# Mutations at the interface between an antibody Fv and a *Paenibacillus* WYL domain-containing protein

Target, WYL domain-containing protein from *Paenibacillus* (possibly one domain of it): MPINLTVGRLATIIYLDRSGVVTQRLIEVRAVSGGRVRAYCHTARAPRVFLLESILAARPAERPQTAQRARGSGYAG

Starting antibody, heavy and light variable domains, each numbered sequentially: VH: QVQLVQSGAEVKKPGSSVKVSCKASGGSLDFHYVGWVRQAPGQGLEWVGSVLPVIGYTNYARKFQGRVTITADKSSNIAYMELTSLRFEDTAVYYCARLQVPLSDGDGSGQYTGLDVWGQGTTVTVSS VL: QSALTQPPSASGSPGQSVTISCTGTYNDIGRDNYVSWYQQHAGKVPKLMIFEVSKRPSGVPDRFSGSKSGNTASLTVSGLQAEDEADYYCSSLRRPNNTLVFGGGTKLTVL

Structures and binding effects alike are computed here, and none should be taken as a laboratory result.

## Heavy CDR-H3 opposite target Gln24 and Arg48

The first variant takes the starting antibody as the reference and carries two CDR-H3 mutations, heavy Val101 to Met and heavy Asp105 to Gln. Together they are expected to reduce affinity, so the reference stands. In the reference, Val101 touches target Ile14, Val22, Thr23 and Gln24, and its backbone hydrogen-bonds to Gln24; Met101 keeps only a contact with Gln24. Asp105 forms a salt bridge with target Arg48, whereas Gln105 finds no lasting partner. The pose also shifts, and heavy Pro102 loses its backbone pairing with Gln24. A likely factor is that glutamine has no charge to offer Arg48.

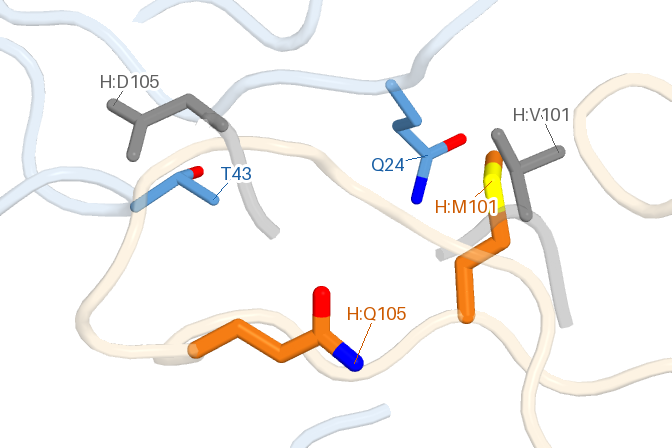
Heavy Val101 to Met and Asp105 to Gln near target Gln24 and Thr43, with the old binder laid onto the new pose; old side chains are gray, new ones orange and target residues blue. Here and below, any dashes link polar atoms that lie close in one sampled model; the text goes by what most predictions agree on, which may be fewer bonds.

The next variant combines heavy Tyr33 to Gln, in CDR-H1, with heavy Asp105 to Arg. Predicted affinity falls, and the reference is unchanged. Tyr33 only grazes target Val22, and Gln33 does not hold even that. At position 105 the salt bridge with target Arg48 gives way to slight contact with Thr43 and Ala44. Heavy Ser104 gains a backbone pairing with target Gln24 as the pose moves, but heavy Leu103 leaves Thr43. Arginine probably suits this spot poorly because it places a positive charge near another one.

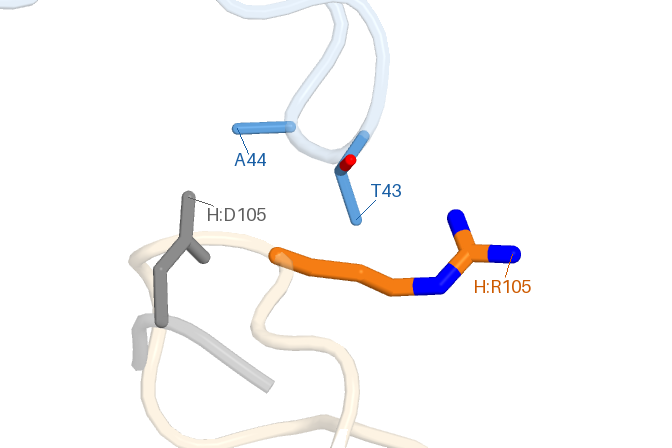
Heavy Asp105 to Arg near target Thr43 and Ala44, with the old binder laid onto the new pose.

## Heavy CDR-H2 and the middle of CDR-H3

Here heavy Ile55 to Thr, in CDR-H2, is paired with heavy Leu103 to Glu, in CDR-H3. The result is a predicted loss of affinity, and the mutations are not kept. Thr55 still rests against target Leu56, as Ile55 does. Leu103 touches target Gln24 and Thr43, while Glu103 keeps only Gln24. The pose shifts, and heavy Ser104 gains a backbone hydrogen bond with Gln24. Replacing an oily side chain with a charged one may be costly at position 103, though the pair leaves each share unknown.

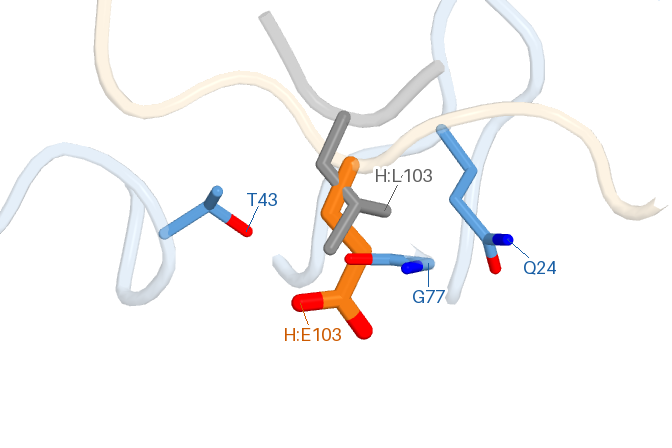
Heavy Leu103 to Glu near target Gln24, Thr43 and Gly77.

Another variant joins heavy Pro102 to Leu with heavy Asp105 to Lys. It is expected to bind less tightly than the reference, which remains in place. Pro102 pairs through its backbone with target Gln24; Leu102 merely brushes Thr43. Lys105 makes no lasting contact where Asp105 had its salt bridge with target Arg48. In the shifted pose, heavy Tyr33 hydrogen-bonds to the backbone of target Val22 and heavy Val54 reaches Ile14, but heavy Val101 gives up Ile14, Val22 and Thr23. As with arginine, lysine's positive charge is a plausible problem beside Arg48.

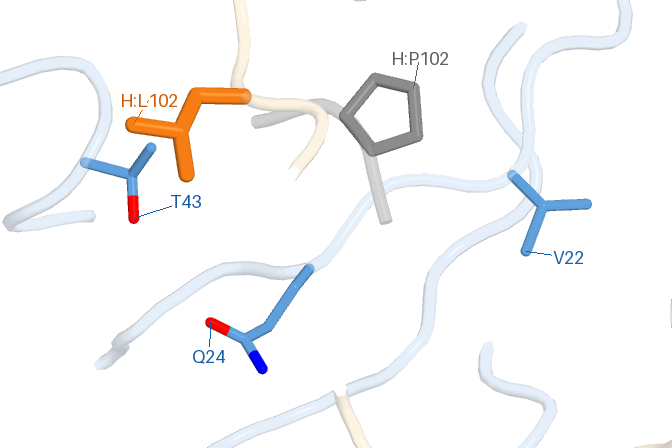
Heavy Pro102 to Leu near target Val22, Gln24 and Thr43.

The following variant has heavy Tyr33 to Val and heavy Leu103 to Phe. Predicted affinity drops again, and neither mutation is carried forward. Val33 loses the slight touch that Tyr33 has with target Val22. Phe103 stays against target Gln24 but no longer meets Thr43, even as heavy Ser104 gains a backbone pairing with Gln24. Valine's smaller side chain may simply fall short of Val22; the contact changes are otherwise too small to explain much.

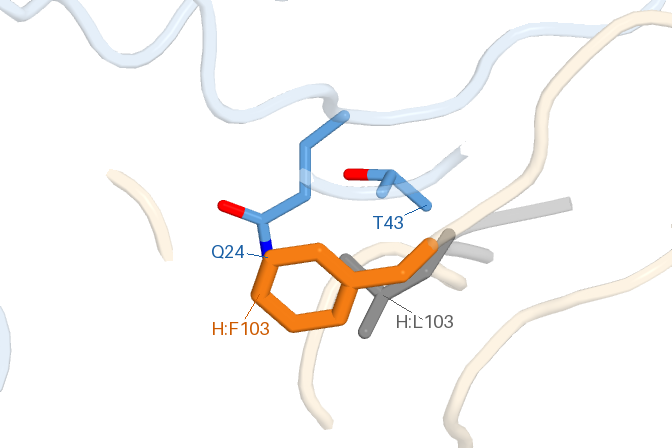
Heavy Leu103 to Phe near target Gln24 and Thr43.

## Heavy Phe31 in CDR-H1

Two mutations come next, heavy Phe31 to Ser in CDR-H1 and heavy Ser109 to Asp in CDR-H3. Their combined effect is a large predicted loss, and the reference stays. Phe31 lies against target Thr12, Ile14, Ala57, Ala58 and Arg59, while Ser109 has only a glancing contact with Thr43. The model finds no trustworthy placement for the variant, so its new contacts cannot be read. Serine is small and polar, and so is unlikely to replace the broad contact surface of phenylalanine.

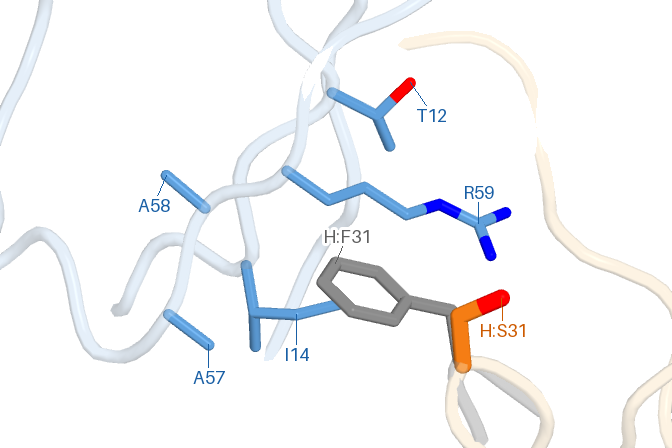
Heavy Phe31 to Ser near target Thr12, Ile14, Ala57, Ala58 and Arg59, with the variant laid onto the earlier design's pose.

Position 31 changes again in heavy Phe31 to Leu, now alongside heavy Ser104 to Thr. Affinity is expected to fall sharply, and the reference is kept. Phe31 has the same five target neighbors as before, and Ser104 only skims target Thr23 and Arg25. Once more the predicted complex is too uncertain to interpret. Leucine is oily but smaller than phenylalanine and not aromatic, which may matter here, although the Ser104 mutation could contribute.

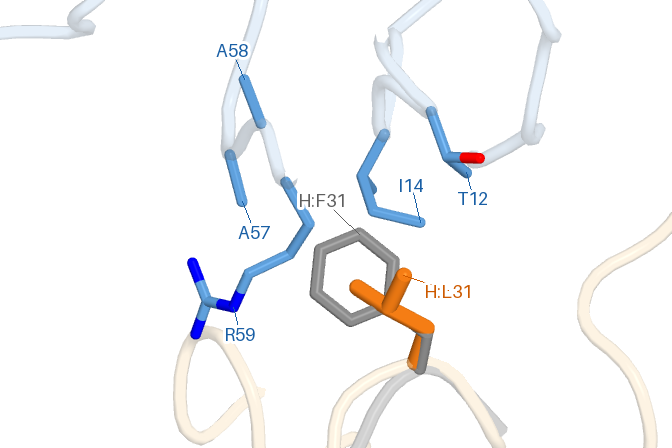
Heavy Phe31 to Leu near target Thr12, Ile14, Ala57, Ala58 and Arg59.

## Heavy Val101 and light CDR-L3

This variant brings in the light chain, with heavy Val101 to Leu and light Asn98 to Arg. A large predicted drop in affinity follows, and both mutations are set aside. In the reference, Val101 sits among target Ile14, Val22, Thr23 and Gln24, and light Asn98 lightly touches Val21. No reliable arrangement emerges for the variant. Leucine's extra bulk or arginine's added charge could be to blame, and the pair does not say which.

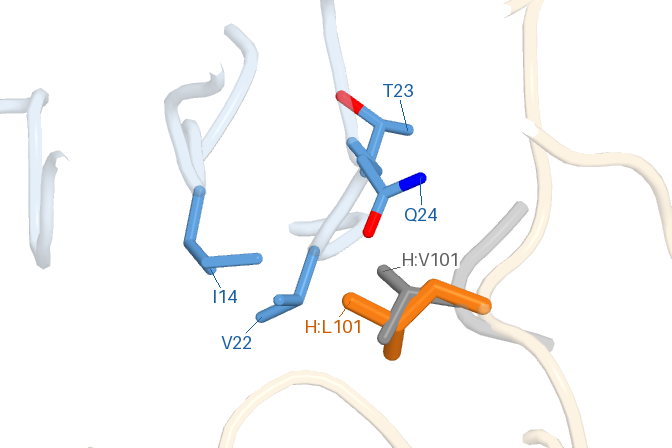
Heavy Val101 to Leu near target Ile14, Val22, Thr23 and Gln24.

The light chain alone changes in light Ile29 to Val, in CDR-L1, with light Asn98 to Gln, in CDR-L3. This variant is expected to enhance affinity and becomes the new reference. Residue 29 has no lasting target contact in either form. Gln98, however, rests firmly against target Val21, which Asn98 only grazes. Heavy Ser104 gains backbone hydrogen bonds with target Gln24 and Arg25, and heavy Asp105 now touches Ala44. Glutamine keeps the amide of asparagine on a longer side chain, which probably helps it reach Val21. The contacts point to position 98, but the two mutations are not separated.

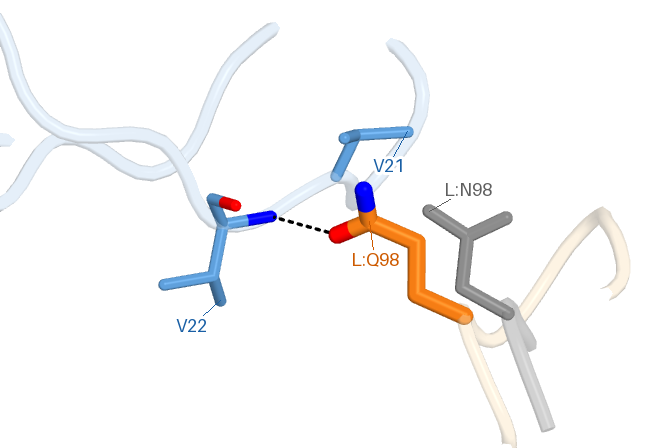
Light Asn98 to Gln near target Val21 and Val22.

## Heavy CDR-H1 and the Pro102–Asp105 stretch

Against the new reference, the next variant sets heavy Asp30 to Glu and heavy Tyr33 to Arg, both in CDR-H1. Predicted affinity falls steeply, and the reference holds. Neither Asp30 nor Glu30 has a lasting target contact, and Arg33 loses the faint touch of Tyr33 on target Val22. Light Gln98 gains Val22, but heavy Phe31 leaves Ala58, and heavy Val101 loses both Ile14 and its backbone hydrogen bond to Gln24. A charged arginine is probably a poor neighbor for oily Val22, though this alone hardly accounts for so large a loss.

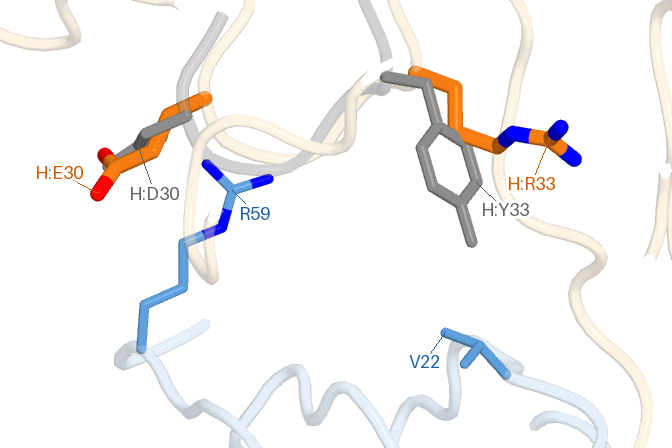
Heavy Tyr33 to Arg and Asp30 to Glu near target Val22 and Arg59.

In CDR-H3, heavy Pro102 to Phe is combined with heavy Asp105 to Val. The pair is expected to weaken binding, and the reference does not change. Phe102 gives up the backbone pairing with target Gln24 but gains contact with Thr12, Gln24 and Arg25. Asp105, which in this reference bridges to both Arg25 and Arg48, becomes a valine lying against target Asp17. The pose shifts: heavy Phe31 and Gln100 gain hydrogen bonds to Gln24 and heavy Leu52 reaches Ile14, while heavy Val101 leaves Ile14, Val22 and Thr23. Valine cannot form salt bridges, which may outweigh the new contacts.

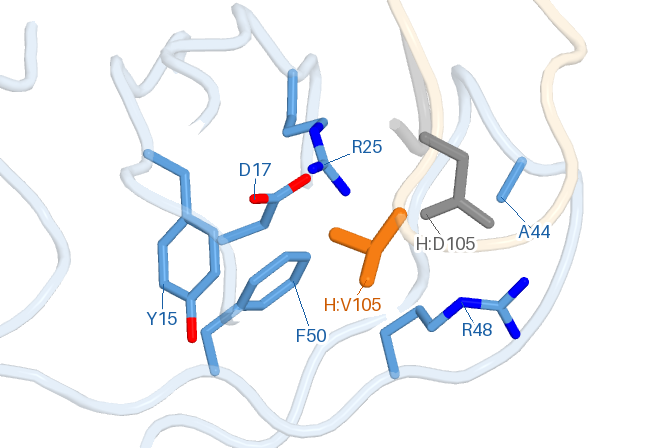
Heavy Asp105 to Val near target Tyr15, Asp17, Arg25, Ala44, Arg48 and Phe50.

## Heavy Asp105 and light residue 98

Heavy Asp105 to Gly now appears with light Gln98 to Leu. Predicted affinity declines, so both mutations are dropped. Gly105 has no side chain for the salt bridges with target Arg25 and Arg48, and keeps only a backbone hydrogen bond to Arg48. Heavy Ser104 also loses its backbone hydrogen bond to Arg25. Leu98 stays on target Val21 and adds Val22. The lost charge is a reasonable suspect, but the switch from an amide to an oily side chain may matter too.

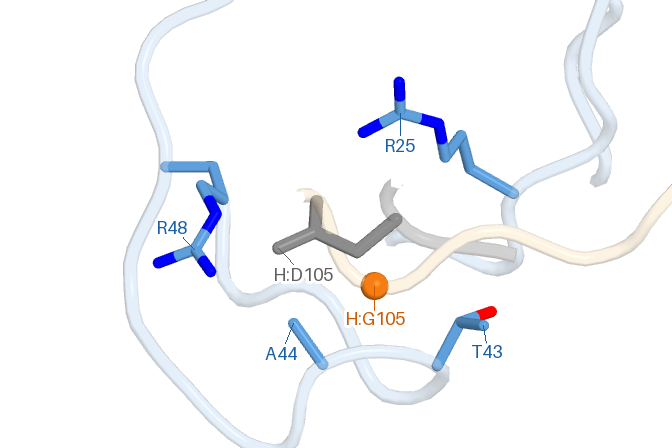
Heavy Asp105 to Gly near target Arg25, Thr43, Ala44 and Arg48.

The same Asp105 to Gly mutation recurs with heavy Leu103 to Ile. Affinity is predicted to be about level with the reference, which is retained. Ile103 keeps target Gln24 but loses Arg25 and Thr43. Gly105 forms backbone hydrogen bonds to both Arg25 and Arg48, and heavy Phe31 adds contact and a backbone hydrogen bond with Gln24. These gains may offset the missing aspartate charge.

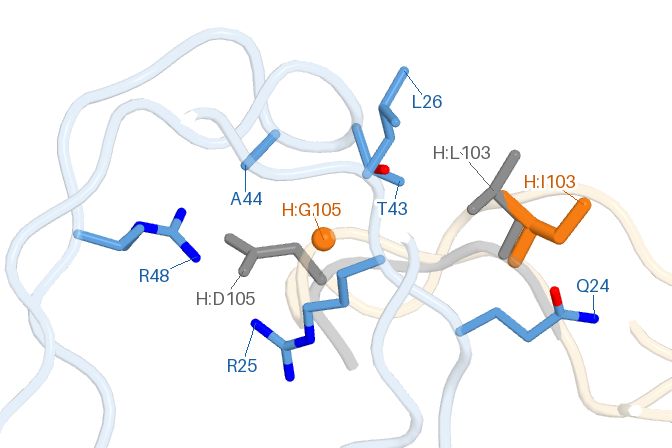
Heavy Asp105 to Gly and Leu103 to Ile near target Gln24, Arg25, Leu26, Thr43, Ala44 and Arg48.

Light Gln98 to Leu returns too, this time with heavy Gln111 to Val in CDR-H3. A predicted loss results, and the reference carries on. Residue 111 has no lasting target contact before or after, and residue 98 touches target Val21 in both forms. The contacts therefore do not explain the drop; the loss of glutamine's polar amide is one possibility.

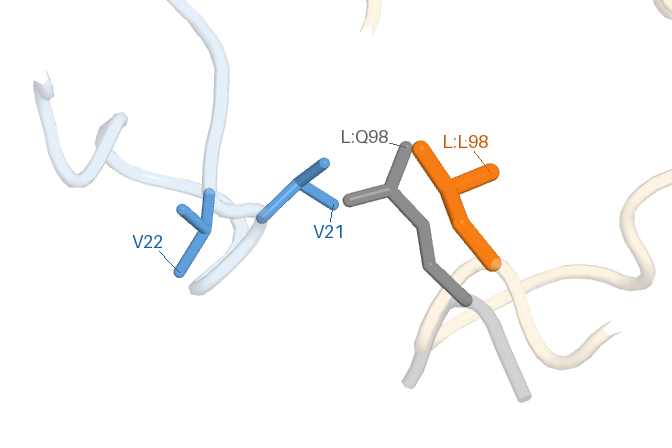
Light Gln98 to Leu near target Val21 and Val22.

## The far side of CDR-H3 and light CDR-L3

Heavy Gly110 to Tyr, in CDR-H3, is joined by light Arg95 to Phe, in CDR-L3. Predicted affinity rises, and this variant becomes the reference. Gly110 has no lasting contact, whereas Tyr110 hydrogen-bonds to target Asp17 and lies against Val21 and Thr23. Arg95 only skims Val21; Phe95 settles against it. Heavy Ser104 trades its hydrogen bonds with Gln24 and Arg25 for contact with Thr23 and Arg25, and heavy Leu103 leaves Thr43. The large aromatic side chains probably supply contact surface that was missing, though their separate shares are unknown.

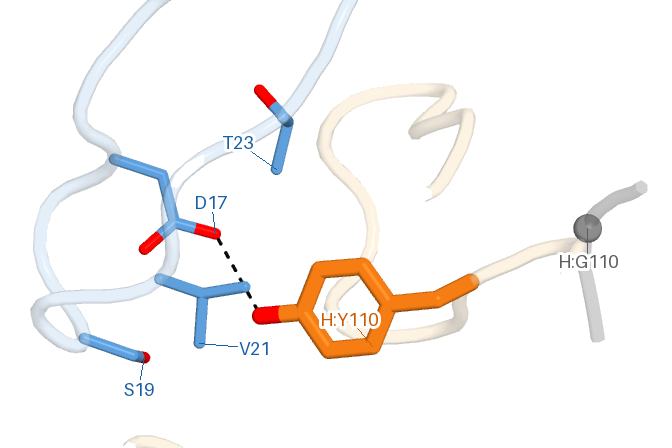
Heavy Gly110 to Tyr near target Asp17, Ser19, Val21 and Thr23, with the old binder laid onto the new pose.

Two tyrosines enter CDR-H3 in heavy Leu103 to Tyr and heavy Asp105 to Tyr. The predicted effect is essentially neutral, and the reference stays as it is. Tyr103 hydrogen-bonds to target Gln24 and touches Thr43 as well. Tyr105 has only faint contact with Thr43, Ala44 and Arg48, where Asp105 rests on Ala44 and its backbone hydrogen-bonds to Arg48. The gain at one position may balance the loss at the other.

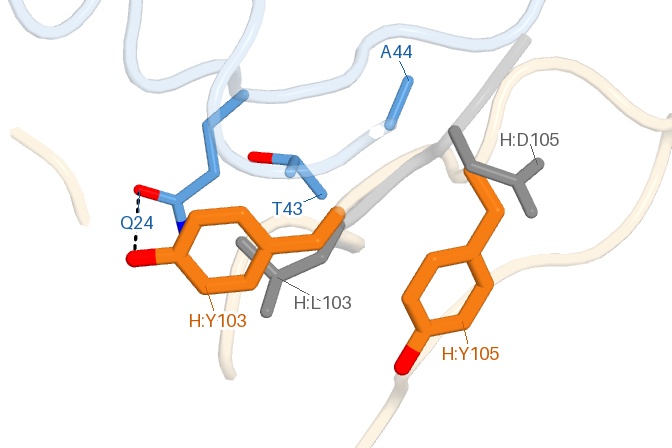
Heavy Leu103 to Tyr and Asp105 to Tyr near target Gln24, Thr43 and Ala44.

The overall best design is therefore the variant with heavy Tyr110 and light Phe95, which also carries light Val29 and Gln98. Its predicted affinity is far above that of the starting antibody.

Final antibody, heavy and light variable domains: VH: QVQLVQSGAEVKKPGSSVKVSCKASGGSLDFHYVGWVRQAPGQGLEWVGSVLPVIGYTNYARKFQGRVTITADKSSNIAYMELTSLRFEDTAVYYCARLQVPLSDGDGSYQYTGLDVWGQGTTVTVSS VL: QSALTQPPSASGSPGQSVTISCTGTYNDVGRDNYVSWYQQHAGKVPKLMIFEVSKRPSGVPDRFSGSKSGNTASLTVSGLQAEDEADYYCSSLRFPNQTLVFGGGTKLTVL

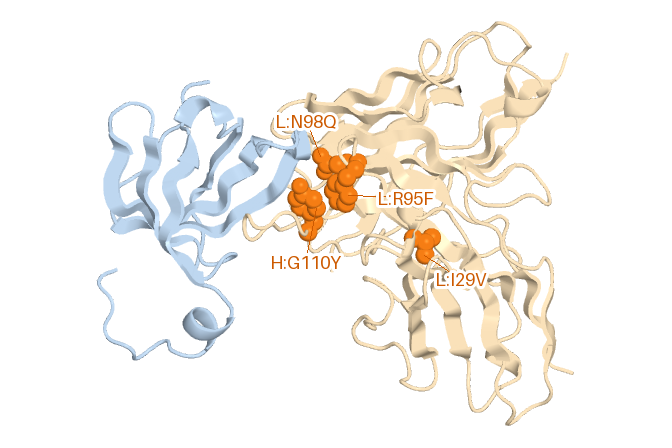
The whole final complex, with the target pale blue, the antibody pale orange and the side chains that differ from the start shown as orange spheres.

## What this target wants from a binder

The predictions favor a large aromatic side chain at heavy position 31, against target Thr12, Ile14 and the Ala57–Arg59 stretch; serine and leucine both fare far worse there, each with a second mutation. They favor compact valine at heavy 101, where methionine and leucine accompany losses, and proline at heavy 102, whose backbone pairs with target Gln24. Heavy 103 looks more tolerant: isoleucine and tyrosine appear in neutral pairs, glutamate and phenylalanine in weaker ones.

Near target Arg25 and Arg48, a positive charge at heavy 105 is best avoided. Aspartate is a sound choice, but not a strict need, since glycine and tyrosine each occur in a neutral pair. At heavy 33, none of glutamine, valine or arginine accompanies a gain, so tyrosine is the safer choice.

Around target Val21, the predictions favor aromatic side chains at heavy 110 and light 95, and glutamine at light 98, where both variants with leucine lose predicted affinity. Because every variant here carries two mutations, these preferences are best treated as leads to test one position at a time.